# Substitutions in an antibody Fv directed at a HicB family antitoxin

The binder covers one face of a helix, together with a neighbouring strand and loops, on a type II toxin-antitoxin system HicB family antitoxin from Legionellaceae. All structures and effects described here are computed, and none has been confirmed by experiment.

Target sequence: MNPMKLTAVIEQDEFGFSAYIEQISGINTQGDDLNEVRDNLKEALSIIADIKGIHDYKITKEVIIDKSSSIHQTSRES

Starting Fv: VH: QVQLVQSGAEVKKPGSSVKVSCEASGVTDSNYILSWVRQAPGQGLEWMGGILNIYGYTNYAQKFQGRVTITADGLTSTVYMELSRLRSEDTAVYFCARLSFGYSSRNKGRVIWGQGTMVTVSA VL: DIQMTQSPSSLSASVGDRVTITCRASQSVDSFLNWYQQKPGKAPSLLIFSASRLQSGVPSRFSGSGSGTDFTLTISSLQPEDFATYYCQQYLRLLFTFGQGTKVEIK

Structure prediction before any mutation:
Amino acid sequence: MNPMKLTAVIEQDEFGFSAYIEQISGINTQGDDLNEVRDNLKEALSIIADIKGIHDYKITKEVIIDKSSSIHQTSRES
Amino acid sequence: QVQLVQSGAEVKKPGSSVKVSCEASGVTDSNYILSWVRQAPGQGLEWMGGILNIYGYTNYAQKFQGRVTITADGLTSTVYMELSRLRSEDTAVYFCARLSFGYSSRNKGRVIWGQGTMVTVSA
Amino acid sequence: DIQMTQSPSSLSASVGDRVTITCRASQSVDSFLNWYQQKPGKAPSLLIFSASRLQSGVPSRFSGSGSGTDFTLTISSLQPEDFATYYCQQYLRLLFTFGQGTKVEIK
């Protein structure tokens, strides 16, 4: 069996970091820095994946979105 | 700061059921597992089961499967544990405990315990 | 269920001693392990989370180490207020388990 390939999406704004797993709903985490949010994401994933019956998975991709510095983000236009 | 306040002590007869409440006070904005953990006199901590706040998903230790039910009322921030078919060995202090995950590590409320509820089962 | 075995079950030590308590899991729990302190008549309190991270407000003489199946709680210089029972607890999945506890007595 091949592990389910997961994408971690990490978003930074003016208040800190948040992250979720693209393929699995309900995994939403926060952190004050990048390493903290990664650790929190791993903890949430371990619990939530098990509850949803997903036993064989691996984070194979990480996408980092910096919303605080983007000129096209909503906070700049408001 | 979040605090967990449990319902008062109970004295029960064998064969009956008990329902203990655990009410959160204060602000909570993180995902958490609310667990029930019991401790018989002079004994260690025994995990009974838990509920995930965001989906209401529950799981129970095998020893308690079929006798324990954990429910939540999101409107009042209260979680209940009901243990049925009580026997003398169920005499214990019952704690609720909240394990928060996915929130900042600087939060002093990562794991919060209620004060405990004594349940005595005697004829 | 994942079995958690603590060692020793009890110990006596003098103020200033280095105390080591171990916790072994029957299968890997990664680093998803908490350490608690419990004093008589009180609810437990968190000392260490994620195997090695010190909870805010906990004295720095407490430390945790390990991953997978073998974990250690260390008190570098035992103080009189450290008289208590200590528990490990794994949280890998929503099926938590505690170790049986280690009672630390001060002489």

Numbering is sequential along each chain. Binder residues carry the label VH or VL, and unlabelled residues belong to the target. Each round modifies the incumbent, the best design so far, and is judged against it.

## Round 1: VH I33->L and VH Y103->H

The VH I33->L and VH Y103->H substitutions reduce predicted affinity. In CDR-H1, leucine keeps the packing on I47 and adds I51, while in CDR-H3 histidine preserves the backbone hydrogen bond to N40. VL R93 loses its packing on D50, but the contacts do not clearly explain the decline. The starting design remains the incumbent.

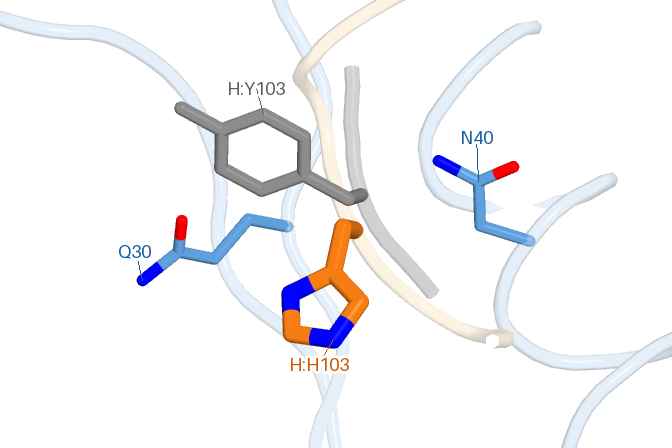
VH Y103->H beside Q30 and N40, with the old side chain gray, the new one orange and target residues blue. Dashes in these pictures mark polar contacts in a single prediction; some don't hold up in repeat predictions, and the text doesn't count them.

## Round 2: VL R93->G and VL F96->Y

VL R93->G with VL F96->Y is likely detrimental to binding. Glycine gives up the arginine's packing on D50, and neither aromatic residue at VL 96 makes a steady contact. Hydrogen bonds from VL Y91 to E43 and from the VL L92 backbone to S46 also disappear, suggesting that a more flexible CDR-L3 sits less well on the helix. The pair is dropped.

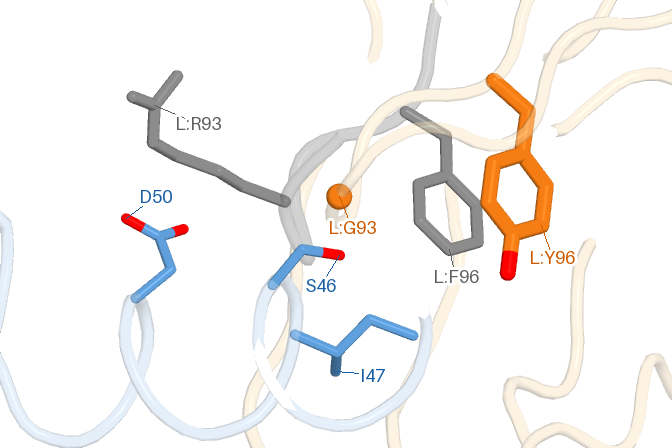
VL R93->G and VL F96->Y near S46, I47 and D50.

## Round 3: VL L92->I

Here VL L92->I raises predicted binding. Both residues hydrogen-bond to S46 through the backbone, and the only new contact is VH R106 packing on D32. Branching nearer the backbone might steady CDR-L3, though the contacts offer no direct explanation. This design becomes the incumbent.

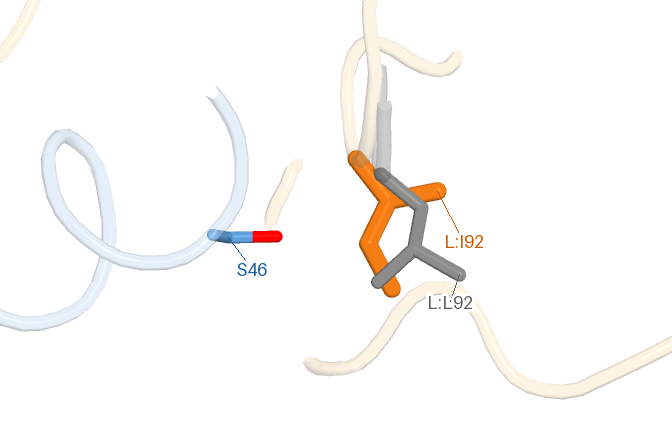
VL L92->I beside S46.

## Round 4: VH Y55->V and VL I92->P

For VH Y55->V with VL I92->P, the model indicates severely impaired binding. In CDR-H2, tyrosine lies against K52, whereas valine, probably too short, makes no steady contact. Proline, which constrains the backbone, loses the hydrogen bond to S46. Either loss could matter, and neither substitution is kept.

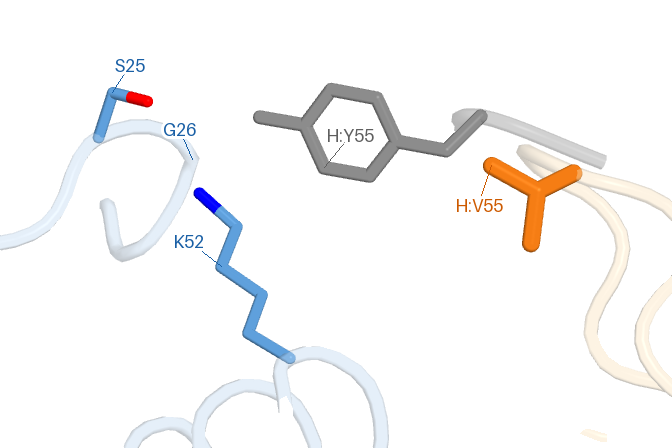
VH Y55->V near S25, G26 and K52.

## Round 5: VH F101->Y and VH R106->N

The prediction places VH F101->Y with VH R106->N about level with the incumbent. Tyrosine retains the packing on A44, I47 and I48, but not on E43. Asparagine forfeits the salt bridge to D32, and neighbouring CDR-H3 hydrogen bonds to Q30 and D32 lapse. These polar contacts appear dispensable in this combination. The incumbent stands.

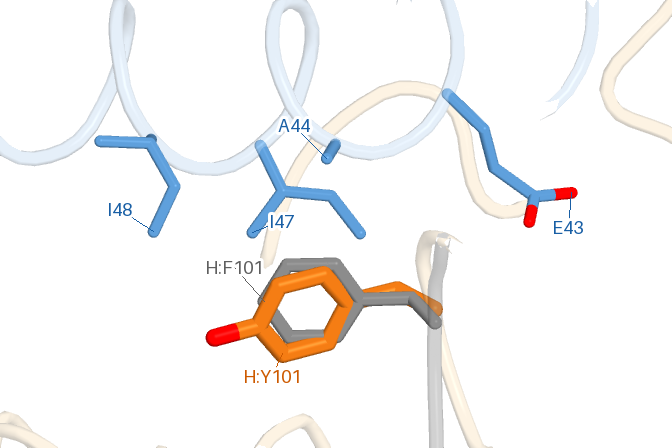
VH F101->Y with E43, A44, I47 and I48.

## Round 6: VH I33->H and VH Y103->K

For VH I33->H with VH Y103->K, the model expects binding to fall sharply. Histidine loses the isoleucine's marginal contact with I47, while lysine keeps the backbone bond to N40. Contacts with I48, K42 and S46 are lost across both chains, so the harm may lie in how the whole Fv sits. Both substitutions are discarded.

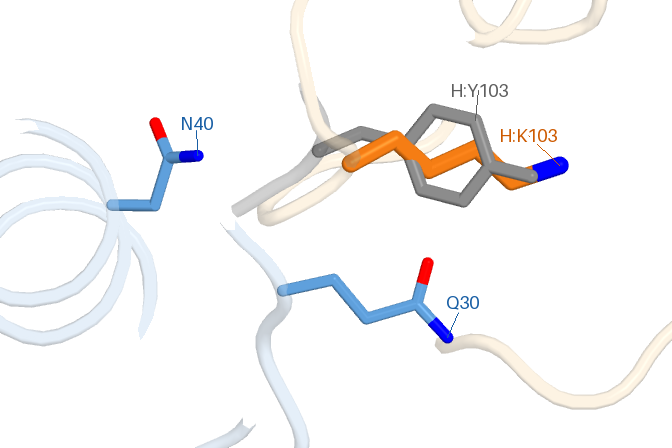
VH Y103->K near Q30 and N40.

## Round 7: VH I33->W and VL R93->G

The VH I33->W and VL R93->G substitutions greatly reduce predicted affinity. Tryptophan finds no steady contact despite its size, and glycine only grazes D50, where arginine packs. As in round 2, the VL 92 backbone bond to S46 breaks, consistent with glycine loosening the loop. A new salt bridge from VL R53 to D33 does not rescue the pair, which is dropped.

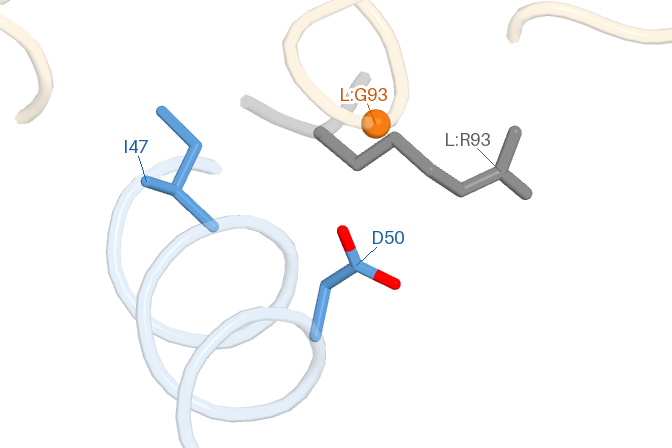
VL R93->G near I47 and D50.

## Round 8: VH L52->I and VL F32->Y

VH L52->I with VL F32->Y is likely to weaken binding. Isoleucine keeps I51 but loses I48. In CDR-L1, phenylalanine spans K42, E43 and S46, whereas tyrosine retains only E43, perhaps because its hydroxyl displaces the ring. CDR-H3 also loses contacts with D32. The incumbent is retained.

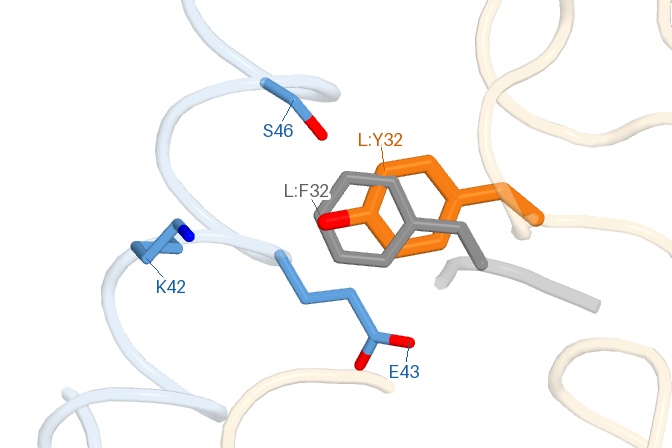
VL F32->Y against K42, E43 and S46.

## Round 9: VH Y55->W and VH F101->L

Here VH Y55->W with VH F101->L raises predicted binding. The larger indole keeps K52 and reaches I48, plausibly covering more nonpolar surface. Leucine retains only I48 of the phenylalanine's four partners, but gains a backbone hydrogen bond to T29. VL F96 now packs on I47, and VH R110 bonds to N40. The credit cannot be divided, and both substitutions enter the new incumbent.

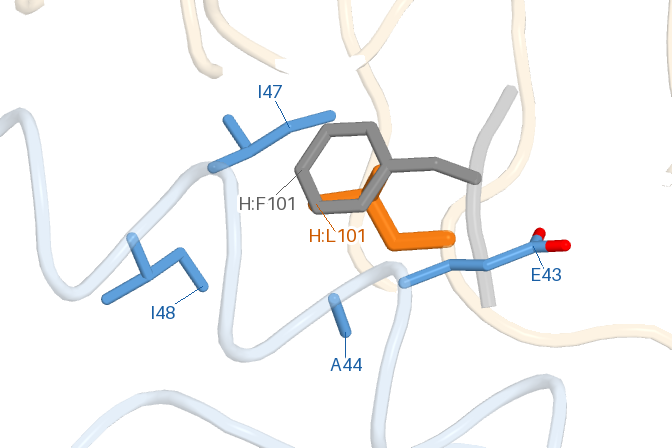
VH F101->L with E43, A44, I47 and I48.

## Round 10: VH L101->S and VL R53->N

The model indicates impaired binding for VH L101->S with VL R53->N. Serine exchanges the I48 packing and T29 bond for a hydrogen bond to E43. In CDR-L2, asparagine loses the arginine's salt bridge to D39 and packing on E36. The pose shifts, possibly because a hydrophobic anchor and a charged one vanish together. Neither change is kept.

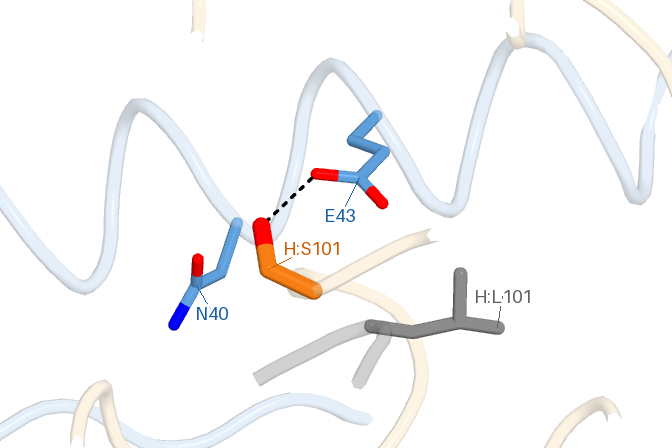
VH L101->S near N40 and E43, with the old binder laid onto the new pose.

## Round 11: VH I33->L and VL R53->L

The prediction places VH I33->L with VL R53->L far below the incumbent. Either residue at VH 33 only brushes I47. Leucine at VL 53 cannot form the D39 salt bridge and also loses E36, while hydrogen bonds to G26 and T29 lapse elsewhere. This acidic patch probably prefers a positive partner, although VH I33->L also features in the decline of round 1. The pair is dropped.

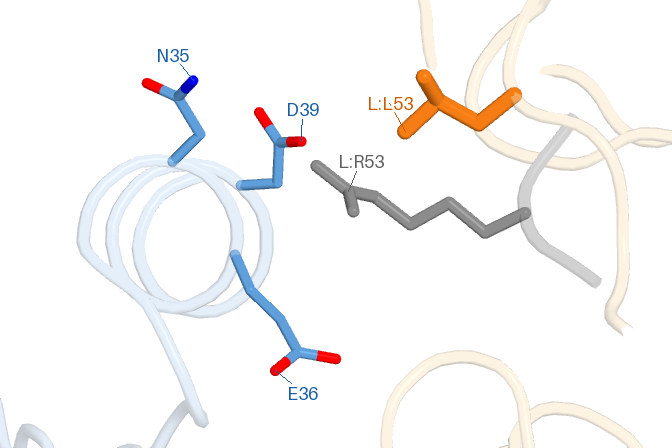
VL R53->L near N35, E36 and D39.

## Round 12: VL S50->G

For VL S50->G, the model expects binding to hold. Glycine removes the serine's hydrogen bond to E43, and the VH L101 bond to T29 lapses, while VL R53 gains one to N40. The serine hydroxyl seems to contribute little, perhaps because E43 has other partners. The incumbent stays.

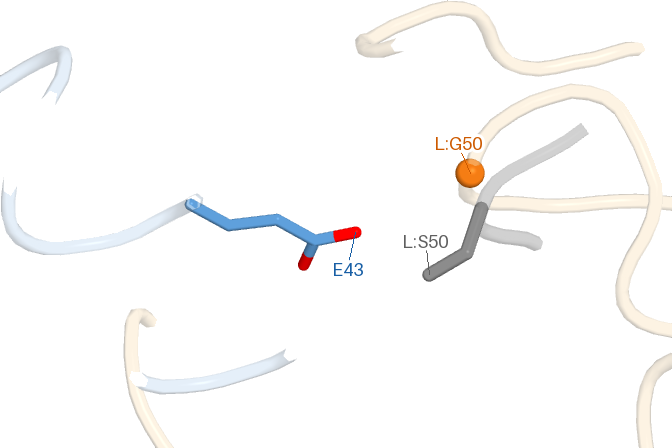
VL S50->G beside E43.

## Round 13: VH Y103->N and VH S104->H

The VH Y103->N and VH S104->H substitutions are roughly neutral for predicted affinity. Both original residues make only glancing contact. Asparagine forms a backbone bond to N40, and histidine packs on Q30, G31 and D32 and hydrogen-bonds to D32. Loss of the T29 bond may offset these gains, and the pair is not adopted.

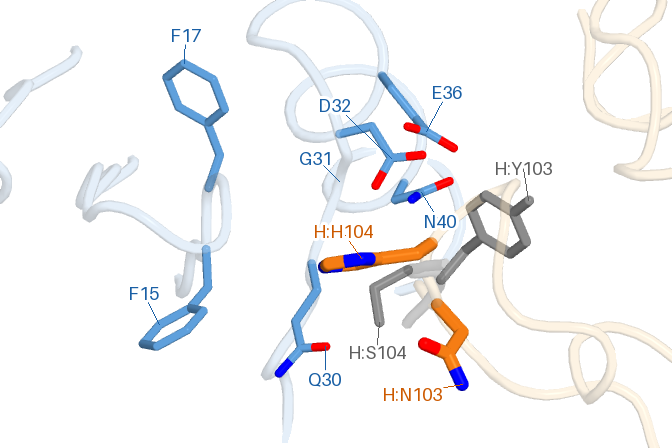
VH Y103->N and VH S104->H among F15, F17, Q30, G31, D32, E36 and N40.

## Round 14: VL F32->L and VL Y91->P

VL F32->L with VL Y91->P is likely very detrimental to binding. Leucine packs on D39 in place of S46, and proline still touches E43 but lacks the tyrosine's hydrogen bond. The VL R53 salt bridge to D39 and the VL I92 bond to S46 also go, suggesting that the aromatic pair helps seat VL on the helix. Both substitutions are discarded.

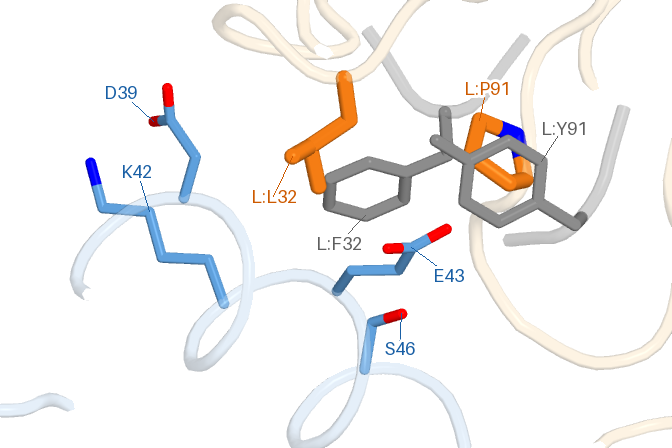
VL F32->L and VL Y91->P with D39, K42, E43 and S46.

## Round 15: VL S50->K and VL I92->K

Here VL S50->K with VL I92->K lowers predicted binding. Lysine at VL 50 trades the E43 hydrogen bond for packing there and a salt bridge to D39. Lysine at VL 92 loses the S46 bond and scarcely reaches D50. Packing on K42, E36 and I47 is lost elsewhere, so added positive charge apparently cannot make up for a poorer fit. The incumbent is unchanged.

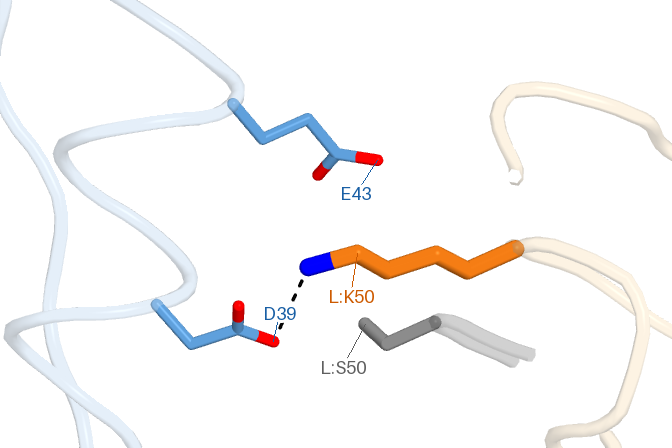
VL S50->K near D39 and E43.

## Round 16: VH W55->L and VL F96->K

For VH W55->L with VL F96->K, the model indicates severely impaired binding. Leucine loses the tryptophan's packing on I48 and only grazes K52. Lysine gives up the phenylalanine's packing on I47 and probably suits that nonpolar neighbour poorly. Each change removes aromatic cover from the helix, and neither is kept.

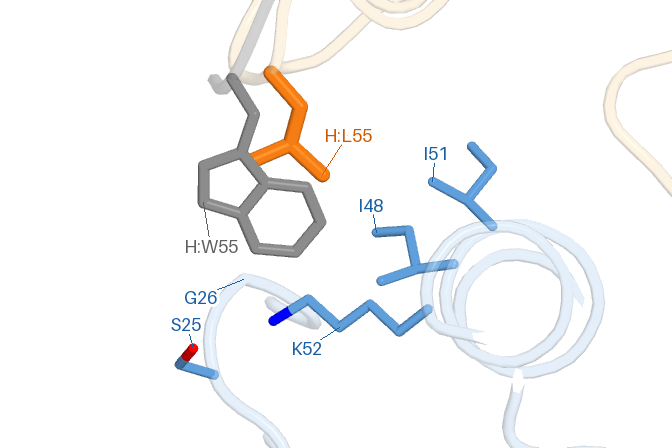
VH W55->L near S25, G26, I48, I51 and K52.

## Round 17: VL I92->L

The prediction places VL I92->L about level with the incumbent. The backbone bond to S46 persists with either isomer. This reversal of round 3 has no clear cost, so isoleucine's earlier advantage may depend on the surrounding sequence or be less robust than it appeared. Isoleucine is retained.

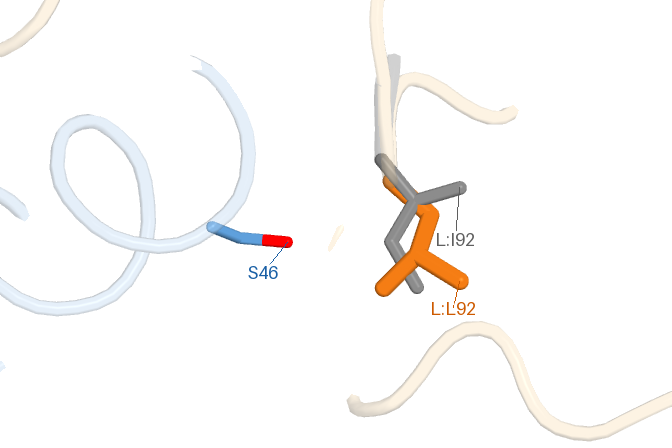
VL I92->L beside S46.

## The resulting design and the target's preferences

The best design is that of round 9, carrying VL L92->I, VH Y55->W and VH F101->L. Its predicted binding is far better than that of the starting Fv, and its modelled interface is moderately confident.

Final Fv: VH: QVQLVQSGAEVKKPGSSVKVSCEASGVTDSNYILSWVRQAPGQGLEWMGGILNIWGYTNYAQKFQGRVTITADGLTSTVYMELSRLRSEDTAVYFCARLSLGYSSRNKGRVIWGQGTMVTVSA VL: DIQMTQSPSSLSASVGDRVTITCRASQSVDSFLNWYQQKPGKAPSLLIFSASRLQSGVPSRFSGSGSGTDFTLTISSLQPEDFATYYCQQYIRLLFTFGQGTKVEIK

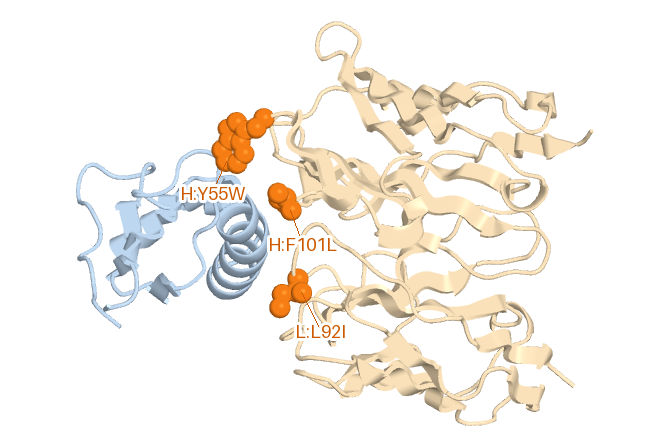
The whole final complex, with the target pale blue, the binder pale orange and side chains that differ from the start as orange spheres.

The predictions favor nonpolar cover for I47, I48, I51 and the stem of K52. A large aromatic residue suits VH 55 and a hydrophobic one VH 101, supported by VH L52 and VH Y57 on I51 and VL F96 on I47. The acidic residues favor arginine partners, with VL R53 at D39, VH R110 at E43 and VL R93 at D50. VL F32 and VL Y91 supply rings against E43, and isoleucine or leucine at VL 92 preserves the backbone bond to S46. VL 50 and VH 103, 104 and 106 appear more tolerant, although extra contacts around D32 bring no predicted gain.

The predictions disfavor aliphatic residues at VH 55, neutral ones at VL 53, glycine, proline or lysine at the CDR-L3 positions where they appear, and the tested replacements of VH I33 and VL F32. These cautions come from paired substitutions, so each individual effect remains an inference.